Client: The target is ribonuclease VapC, the toxin half of a bacterial toxin-antitoxin pair, though the chain may be only one domain of it. Target sequence: MASASPARIYVDSSVLVAAFATDDERRPKVSAWLPVVLDRLATSSLSEVEVIRALARRATPPSLLADADELLDQIWLLDVTTDIREAAIAVRPTILRSLDALHVATAVQAGAEDFATFDQRQGVAAEEMGLRLVSPALR
The binder is a small three-helix protein. Starting binder sequence: RREFESEEEYEERNRRLYAIFYRVQLQDREAIEDFLEMGENGEFDPEGNPNLKALLTRLRIALEYIRRAEEARQ

Computed backbone of the complex, before any changes:
């Protein structure tokens, strides 16, 4: 059962946005944490869309947008496959937004043991699927 | 590590990524202090990860310059 590789941490877009958004109070903790876990990170290709659009809305300087885009290019991005979409339909509770359900389903498909998000509902759904919540901004 | 990536390509990609974290952390003294504290608390092993060791070294130097600049403003 044990893998030779370190356990994966799935991060959703909220965590990645917090690392780069200059107006986010969580940025110091997240930006300090990410390099420590860098080789364990996985996320969805949806995160490219969500992160870049969110940072643009928050008037993030172009150099930081470029840095965020580079990070997303270099970590493990999982595409939204048919299997992931089918799994996302089953994620509970049904009040969870579709994109949030896709993040949880992607984390399961990635084989992640850990799940990082600042979205409380998404976190509960991830725990229901057997993932352990980690939070770099909460000591 | 990416499939079919040479050791040299892997190391160059990592250097670029750690340069990103250096630039991001420079914008917030608290981020630098939190990262240094993680190293002191054993949350990572710098001797087992040359990229983290290099980042730690650069940020210690940067923090000293930041502190001197703040003192000079008084």
């Amino acid at each position: 059962m044990a893998s030779a590789s370190p356990a994966r941490i799935y991060v959703d877009s909220s965590v990645l946005v917090a690392a780069f958004a200059t107006d986010d109070e969580r940025r110091p903790k997240v930006s300090a944490w990410l390099p420590v876990v860098l080789d364990r990170l996985a996320t969805s290709s949806l995160s490219e869309v969500e992160v870049i659009r969110a940072l643009a809305r928050r008037a993030t300087p172009p150099s930081l947008l470029a840095d965020a885009d580079e990070l997303l290019d270099q970590i493990w991005l999982l595409d939204v496959t048919t299997d992931i979409r089918e799994a996302a339909i089953a994620v509970r509770p049904t009040i969870l937004r579709s994109l949030d359900a896709l993040h949880v389903a992607t984390a399961v498909q990635a084989g992640a043991e850990d799940f990082a998000t600042f979205d409380q509902r998404q976190g509960v759904a991830a725990e229901e699927m057997g993932l352990r919540l980690v939070s770099p901004a909460l000591r | 590590r990416r499939e079919f990536e040479s050791e040299e390509e892997y190391e160059e990609r990592n250097r670029r990524l750690y340069a990103i974290f250096y630039r991001v952390q420079l914008q917030d003294r608290e981020a630098i202090e939190d990262f240094l504290e993680m190293g002191e608390n054993g949350e990572f092993d710098p001797e087992g990860n040359p990229n983290l060791k290099a980042l730690l070294t650069r940020l210690r130097i940067a923090l000293e310059y930041i502190r001197r600049a703040e003192e000079a403003r008084q």
Where does it sit?

Consultant: Mostly against target helices. The middle of the site is greasy: F20, L34, P35, V36, L38 and L71. Around it lie the basic R27 and K29 and the acidic D67 and E70. Binder helix 1 crosses much of this surface, helix 2 covers the stretch from P28 to V36, and helix 3 touches P35 and V36. Every structure and outcome we discuss is computed; nothing has been measured in a laboratory.

Client: The first step combines Q25S/D28Q/F35Q. How does it fare against the starting design, our first incumbent?

Consultant: It underperforms in silico by a wide margin, so the incumbent stays. There, Q25 on helix 1 hydrogen-bonds to the backbone of the target's S31, D28 in the loop after that helix forms a salt bridge with the target's R27, and F35 on helix 2 rests against A32, P35 and V36. The triple mutant gets no reliable predicted placement, so its new contacts can't be read. One likely factor is that Q35 puts a polar group where a greasy ring was, but the three mutations aren't separated.

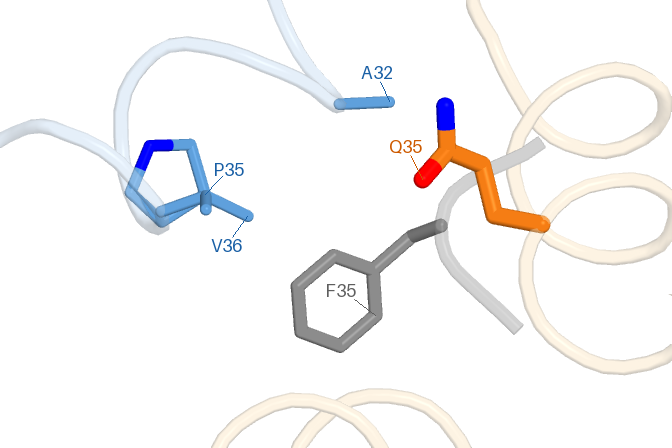
F35Q near target residues A32, P35 and V36, with the variant laid onto the earlier design's pose; the old side chain is gray, the new one orange and the target blue. These views use one predicted model apiece and draw its polar contacts as dashes; a bond that most other predictions lack is treated as absent in the text.

Client: Next is L17Y/V24P/A31F, two mutations on helix 1 and one on helix 2. What happens?

Consultant: This one also underperforms in silico, and heavily; the incumbent is unchanged. L17 had been nestled among the target's L38, L71 and Q74, V24 against F20, and A31 against P28. None of those contacts can be traced in the mutant, which lacks a dependable pose. Proline tends to break helices, so V24P is a plausible contributor, though the bulkier Y17 and F31 may matter too.

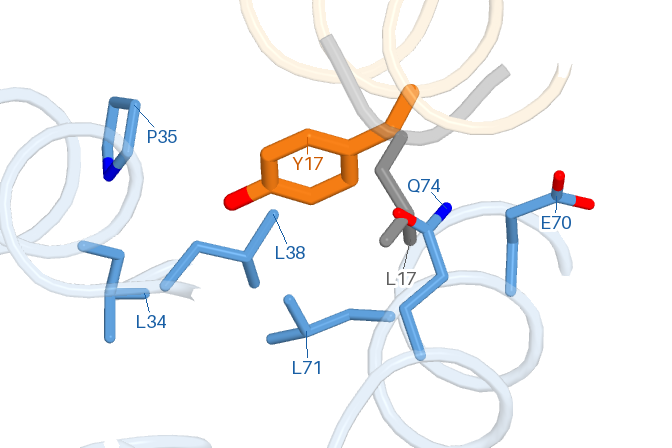
L17Y beside target residues L34, P35, L38, E70, L71 and Q74.

Client: And N14M/V24L, both on helix 1?

Consultant: The pair outperforms the incumbent in silico, plainly rather than slightly, and becomes the new incumbent. N14 had no lasting contact with the target, while M14 just reaches the target's L38. V24 touched F20; L24 touches F20 and S31, and its backbone hydrogen-bonds to R27. One contact between the binder's L52 and V36 disappears. The larger greasy side chains probably suit this surface better, but the gain belongs to the pair.

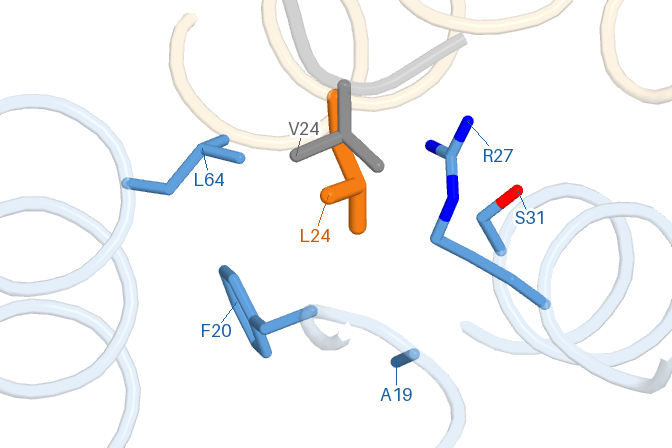
V24L beside target residues A19, F20, R27, S31 and L64.

Client: Now Q27M/D28F, at the end of helix 1 and in the loop that follows. Where does that land?

Consultant: Far behind: it underperforms in silico, and the incumbent holds. In the incumbent, the backbone of Q27 hydrogen-bonds to the target's R27, while D28 forms a salt bridge with that same arginine and touches P28. The double mutant has no trustworthy pose to compare. F28 carries no charge to pair with R27, which may be part of the problem; the share due to Q27M is unknown.

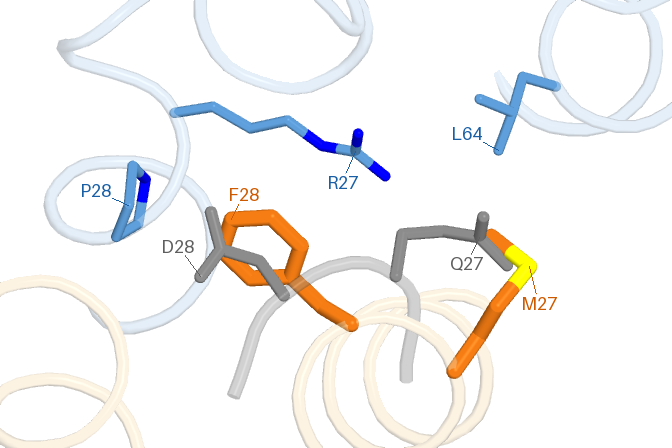
D28F and Q27M beside target residues R27, P28 and L64.

Client: The following step is R16K/I20E, again on helix 1. One mutation keeps its charge, the other adds one. The result?

Consultant: A severe drop. The mutant underperforms in silico and isn't carried forward. R16 pairs with the target's E70, and I20 sits among F20, D67, E70 and L71. No placement of the mutant is predicted with any assurance. E20 would bring a negative charge close to the acidic D67 and E70, so repulsion is a reasonable inference, although R16K can't be cleared.

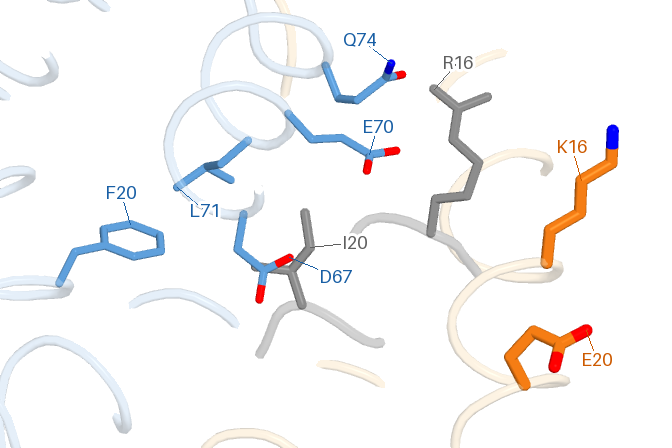
I20E and R16K beside target residues F20, D67, E70, L71 and Q74, with the variant laid onto the earlier design's pose.

Client: How about F21L/A31W/M38F, which reshapes greasy positions on helices 1 and 2?

Consultant: It underperforms in silico, though less drastically, and the incumbent stays. This time the pose is readable. L21 keeps the target's L34, P35 and L38 but loses L71. W31 still covers P28 and adds R27. F38 gives up W33, V36 and R139 for A32 and L138. Elsewhere, D28 loses both its salt bridge to R27 and its contact with P28. The smaller L21 probably fills less of its pocket, but the blame is shared.

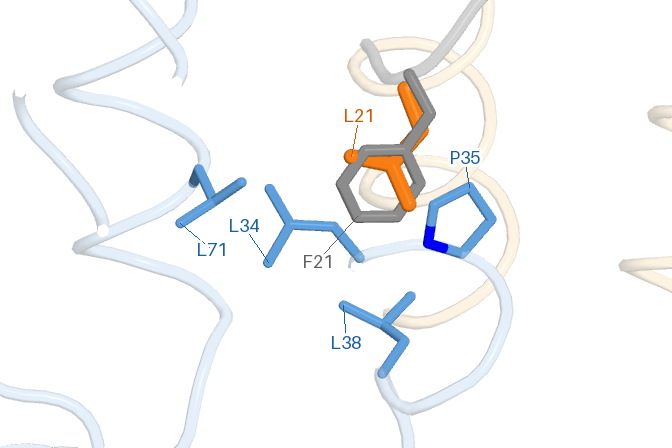
F21L beside target residues L34, P35, L38 and L71.

Client: Then Y18Q/D28G, one on helix 1 and one in the loop?

Consultant: The incumbent survives easily, as this pair underperforms in silico by a large margin. Y18 uses its side chain to hydrogen-bond to the backbone of the target's P35, and its ring lies against P35 and L38. D28 still bridges to R27. With the mutant's pose uncertain, neither replacement can be followed. Q18 has no aromatic ring and G28 has no charge, so both probably cost something.

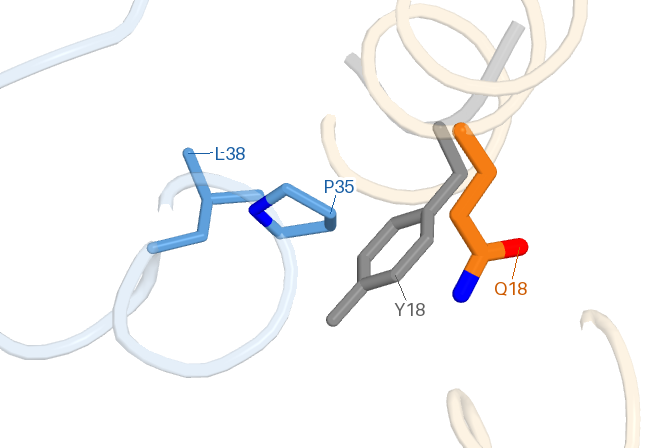
Y18Q beside target residues P35 and L38.

Client: Two neighbors at the start of helix 2 change next: E30I/A31S. Does that pair displace the incumbent?

Consultant: No, it underperforms in silico, and badly. Both E30 and A31 touch the target's P28 in the incumbent, and the mutant offers no reliable arrangement in their place. The contacts don't explain so large a fall: I30 is greasy and S31 is close to alanine in size, so neither looks obviously unsuited to a proline.

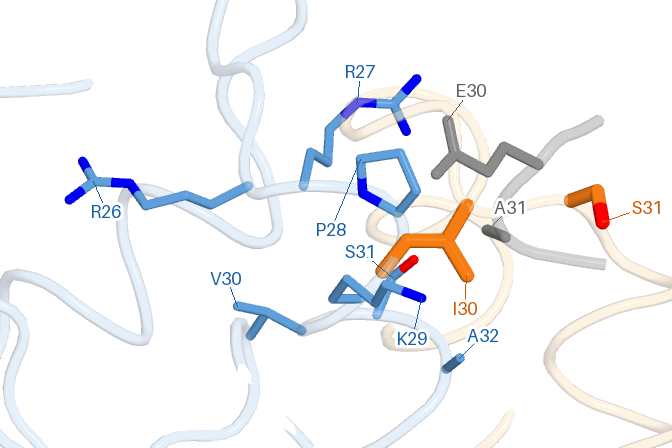
E30I and A31S beside target residues R26, R27, P28, K29, V30, S31 and A32, with the variant laid onto the earlier design's pose.

Client: The next step is F4E/D34F/F44Y, spread over the front loop, helix 2 and the loop after it. What do the predictions say?

Consultant: They favor it. The triple mutant clearly outperforms the incumbent in silico and replaces it. Position 4 has no lasting target contact before or after. D34 had a salt bridge with the target's K29; F34 instead lies along K29 and A32. Y44 keeps F44's contact with V36. Q25 gains A32, while M38 loses R139. Perhaps the greasy contact made by F34 outweighs the lost charge pair, but the three mutations were never tested apart.

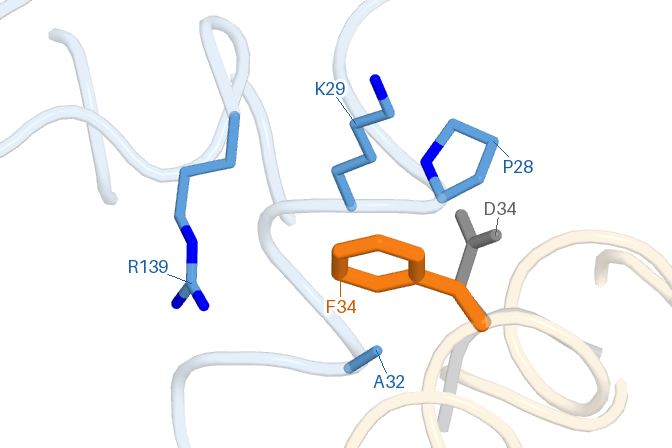
D34F beside target residues P28, K29, A32 and R139.

Client: From that new incumbent comes E5P/R16K/Y44F, the last of which restores the earlier phenylalanine. Better or worse?

Consultant: Worse: it underperforms in silico, and the incumbent remains. Position 5 touches nothing lasting in either version, and F44 meets the target's V36 just as Y44 does. The visible change is at position 16, where K16 loses the salt bridge that R16 made with E70. R13 also loses its hydrogen bond to the backbone of Q74, and I20 loses L71. Lysine has the right charge, so charge alone probably isn't enough here.

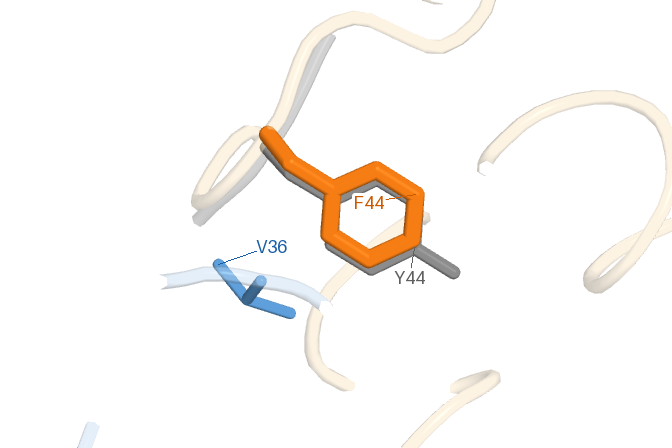
Y44F beside target residue V36.

Client: What about A19P/Q25M/T57E, with two mutations on helix 1 and one on helix 3?

Consultant: It comes out level, neither outperforming nor underperforming in silico, so the incumbent is kept. Positions 19 and 57 have no lasting target contact before or after. M25 loses the side-chain hydrogen bond to the backbone of the target's S31 but still covers S31 and A32, and Y10 picks up a hydrogen bond to D39. Retained greasy contact may offset the lost polar one. Why a proline in mid-helix is tolerated, the contacts don't say.

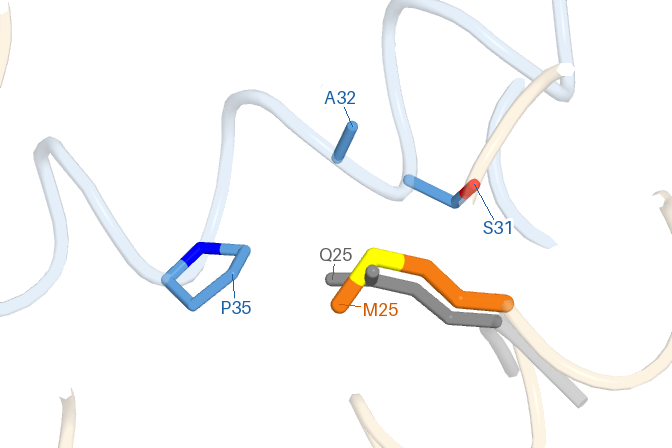
Q25M beside target residues S31, A32 and P35.

Client: Now I20V/L24P/N49A. The first two are on helix 1, the third in the loop before helix 3.

Consultant: That combination underperforms in silico by a long way and is dropped. I20 touches the target's F20, D67, E70 and L71; L24 touches F20 and S31; N49 only grazes D39. The prediction settles on no firm pose for the mutant. P24 is a likely culprit because proline often disrupts a helix, but V20 is also smaller than isoleucine, and the step can't divide the blame.

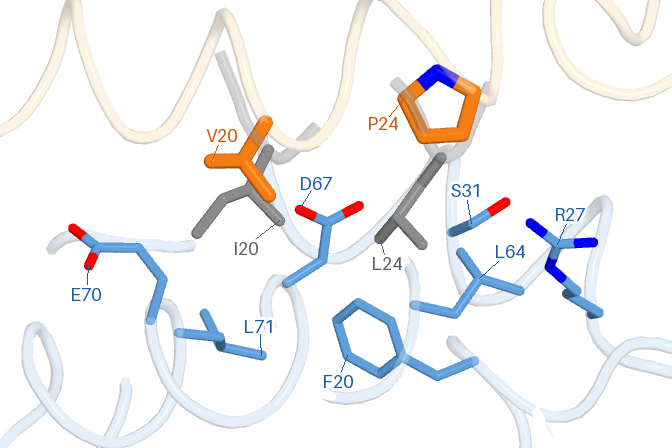
I20V and L24P beside target residues F20, R27, S31, L64, D67, E70 and L71.

Client: And R16Y/D28R, which takes a positive charge from one site and puts one at another?

Consultant: The incumbent keeps its place, since this pair underperforms in silico, though not disastrously. Y16 still touches the target's E70 but can't form the salt bridge R16 made. R28 stays against P28, as D28 did. I20 loses L71 and Q27 loses R27, while Y18 gains P35 and L52 gains V36. The missing charge pair at E70 is the plainest candidate, without being proven.

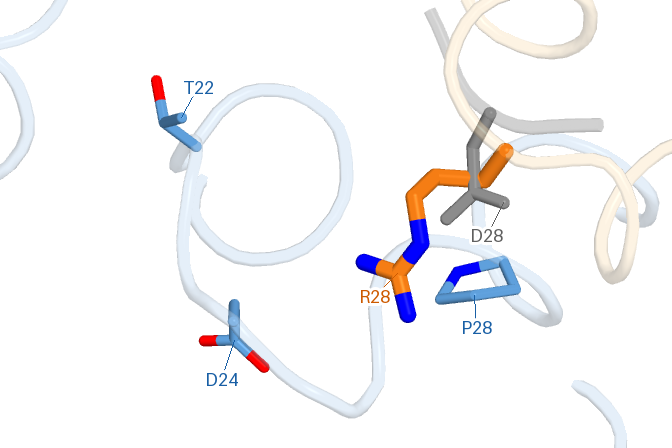
D28R beside target residues T22, D24 and P28.

Client: L24N/F34G/F35N removes greasy side chains from helices 1 and 2. How does it compare?

Consultant: Very poorly. It underperforms in silico, and nothing is carried forward. The incumbent's L24 covers the target's F20 and S31, F34 covers K29 and A32, and F35 covers A32, P35 and V36. No credible pose remains for the mutant. Losing that much greasy surface at once probably explains much of the fall, though not which position matters most.

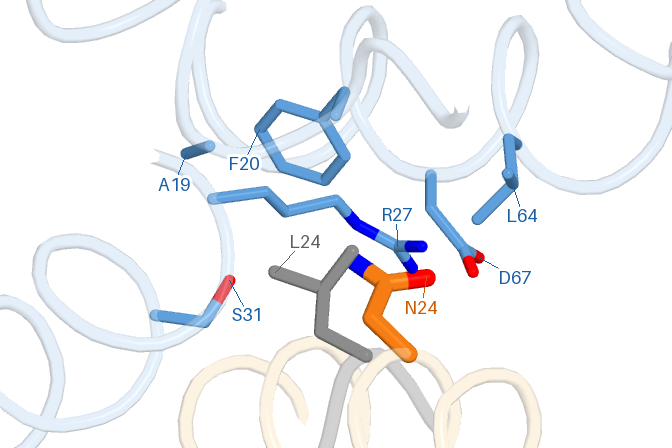
L24N beside target residues A19, F20, R27, S31, L64 and D67.

Client: The opposite idea is E30W/A31W/F35W, three tryptophans on helix 2. What then?

Consultant: It too underperforms in silico, again by a wide margin, and the incumbent stands. E30 and A31 rest on the target's P28, and F35 spans A32, P35 and V36. With three large rings in their place, the predicted pose is no longer dependable. Crowding is the natural inference: greasy character helps only if the side chain fits.

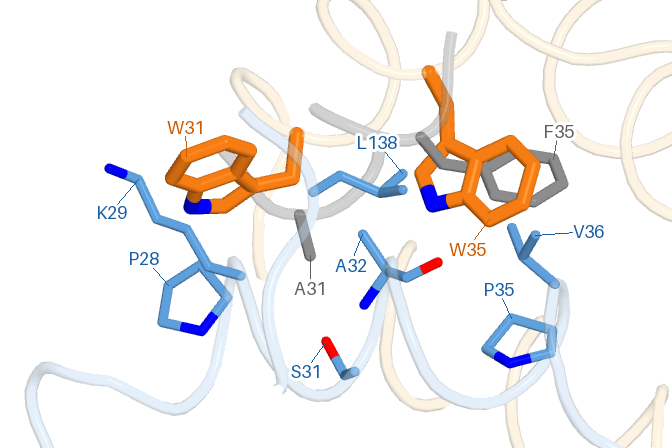
F35W and A31W beside target residues P28, K29, S31, A32, P35, V36 and L138.

Client: Next, E3P/Y10R, in the front loop and early in helix 1?

Consultant: No real difference: the pair performs on a par with the incumbent in silico, which therefore stays. Position 3 has no lasting contact either way, and both Y10 and R10 only brush the target's D39. Small shifts elsewhere go both ways, with M14 gaining D39 and Q25 losing A32. These positions probably sit too far toward the edge to count for much.

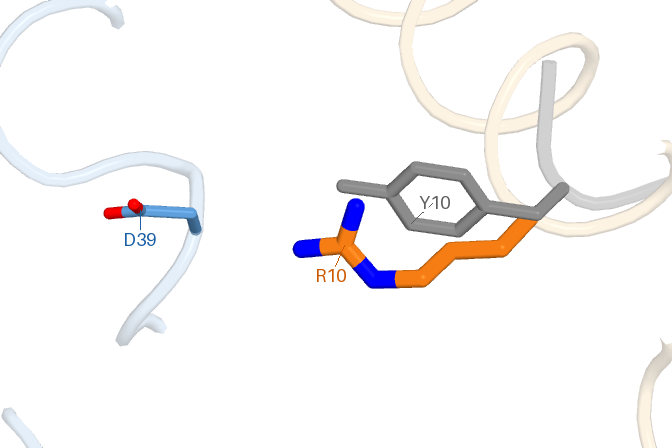
Y10R beside target residue D39.

Client: And I20V/E30P/L55K, one mutation on each helix?

Consultant: It underperforms in silico, once more heavily, leaving the incumbent in place. I20 holds its contacts with the target's F20, D67, E70 and L71, E30 touches P28, and L55 touches P35. The mutant has no pose worth interpreting. K55 would set a charge against a greasy proline, and P30 may disturb helix 2; either could contribute, as could the smaller V20.

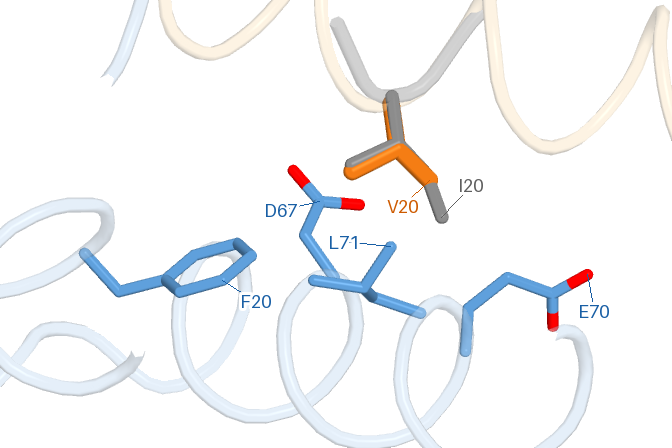
I20V beside target residues F20, D67, E70 and L71.

Client: So which design finishes on top?

Consultant: The one carrying N14M/V24L/F4E/D34F/F44Y, which outperforms the starting design in silico and has a confidently predicted interface. Final binder sequence: RREEESEEEYEERMRRLYAIFYRLQLQDREAIEFFLEMGENGEYDPEGNPNLKALLTRLRIALEYIRRAEEARQ

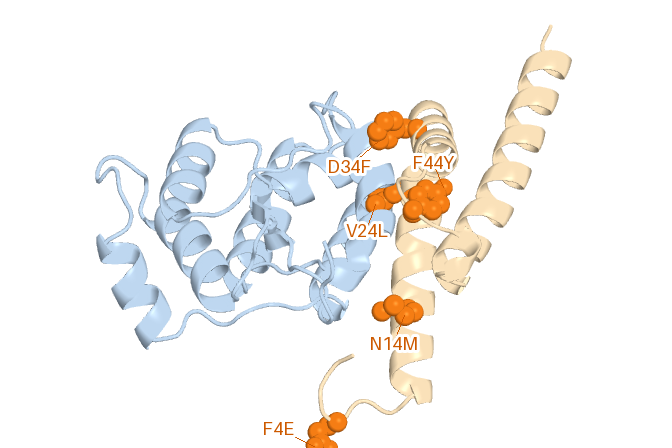
The whole final complex, with the target pale blue, the binder pale orange, and the side chains that differ from the start shown as orange spheres.

Client: What does this target want from a binder?

Consultant: The predictions favor a greasy core on helix 1. L17, I20, F21 and L24 face the target's F20, L34, L38 and L71, and Y18 adds a ring and a hydrogen bond at P35. At position 24, leucine arrived with a gain, while proline and asparagine appeared only in failures. At position 20, both glutamate and valine came with large losses.

Beside that core, keep R16 for the target's E70. Lysine and tyrosine there always accompanied a decline, though never alone. R23, which pairs with D67, was never varied.

On helix 2, the predictions favor phenylalanine at 35, against A32, P35 and V36; glutamine, asparagine and tryptophan all came with heavy losses. F34 arrived with a gain. E30 and A31 sit close to P28, and no replacement tried at either was in a successful step, so large side chains are a risk there. D28 is also best left alone, though the reason is less clear, because its salt bridge to R27 is absent from the final interface.

Some positions look freer. Q25 accepts methionine, position 44 meets V36 as either tyrosine or phenylalanine, and mutations at 3, 10, 19 and 57 came without a predicted cost. Avoid acidic groups near D67 and E70, polar replacements in the greasy center, and proline at position 24. Since nearly every lesson comes from combined mutations, single mutations would be the clearest next test.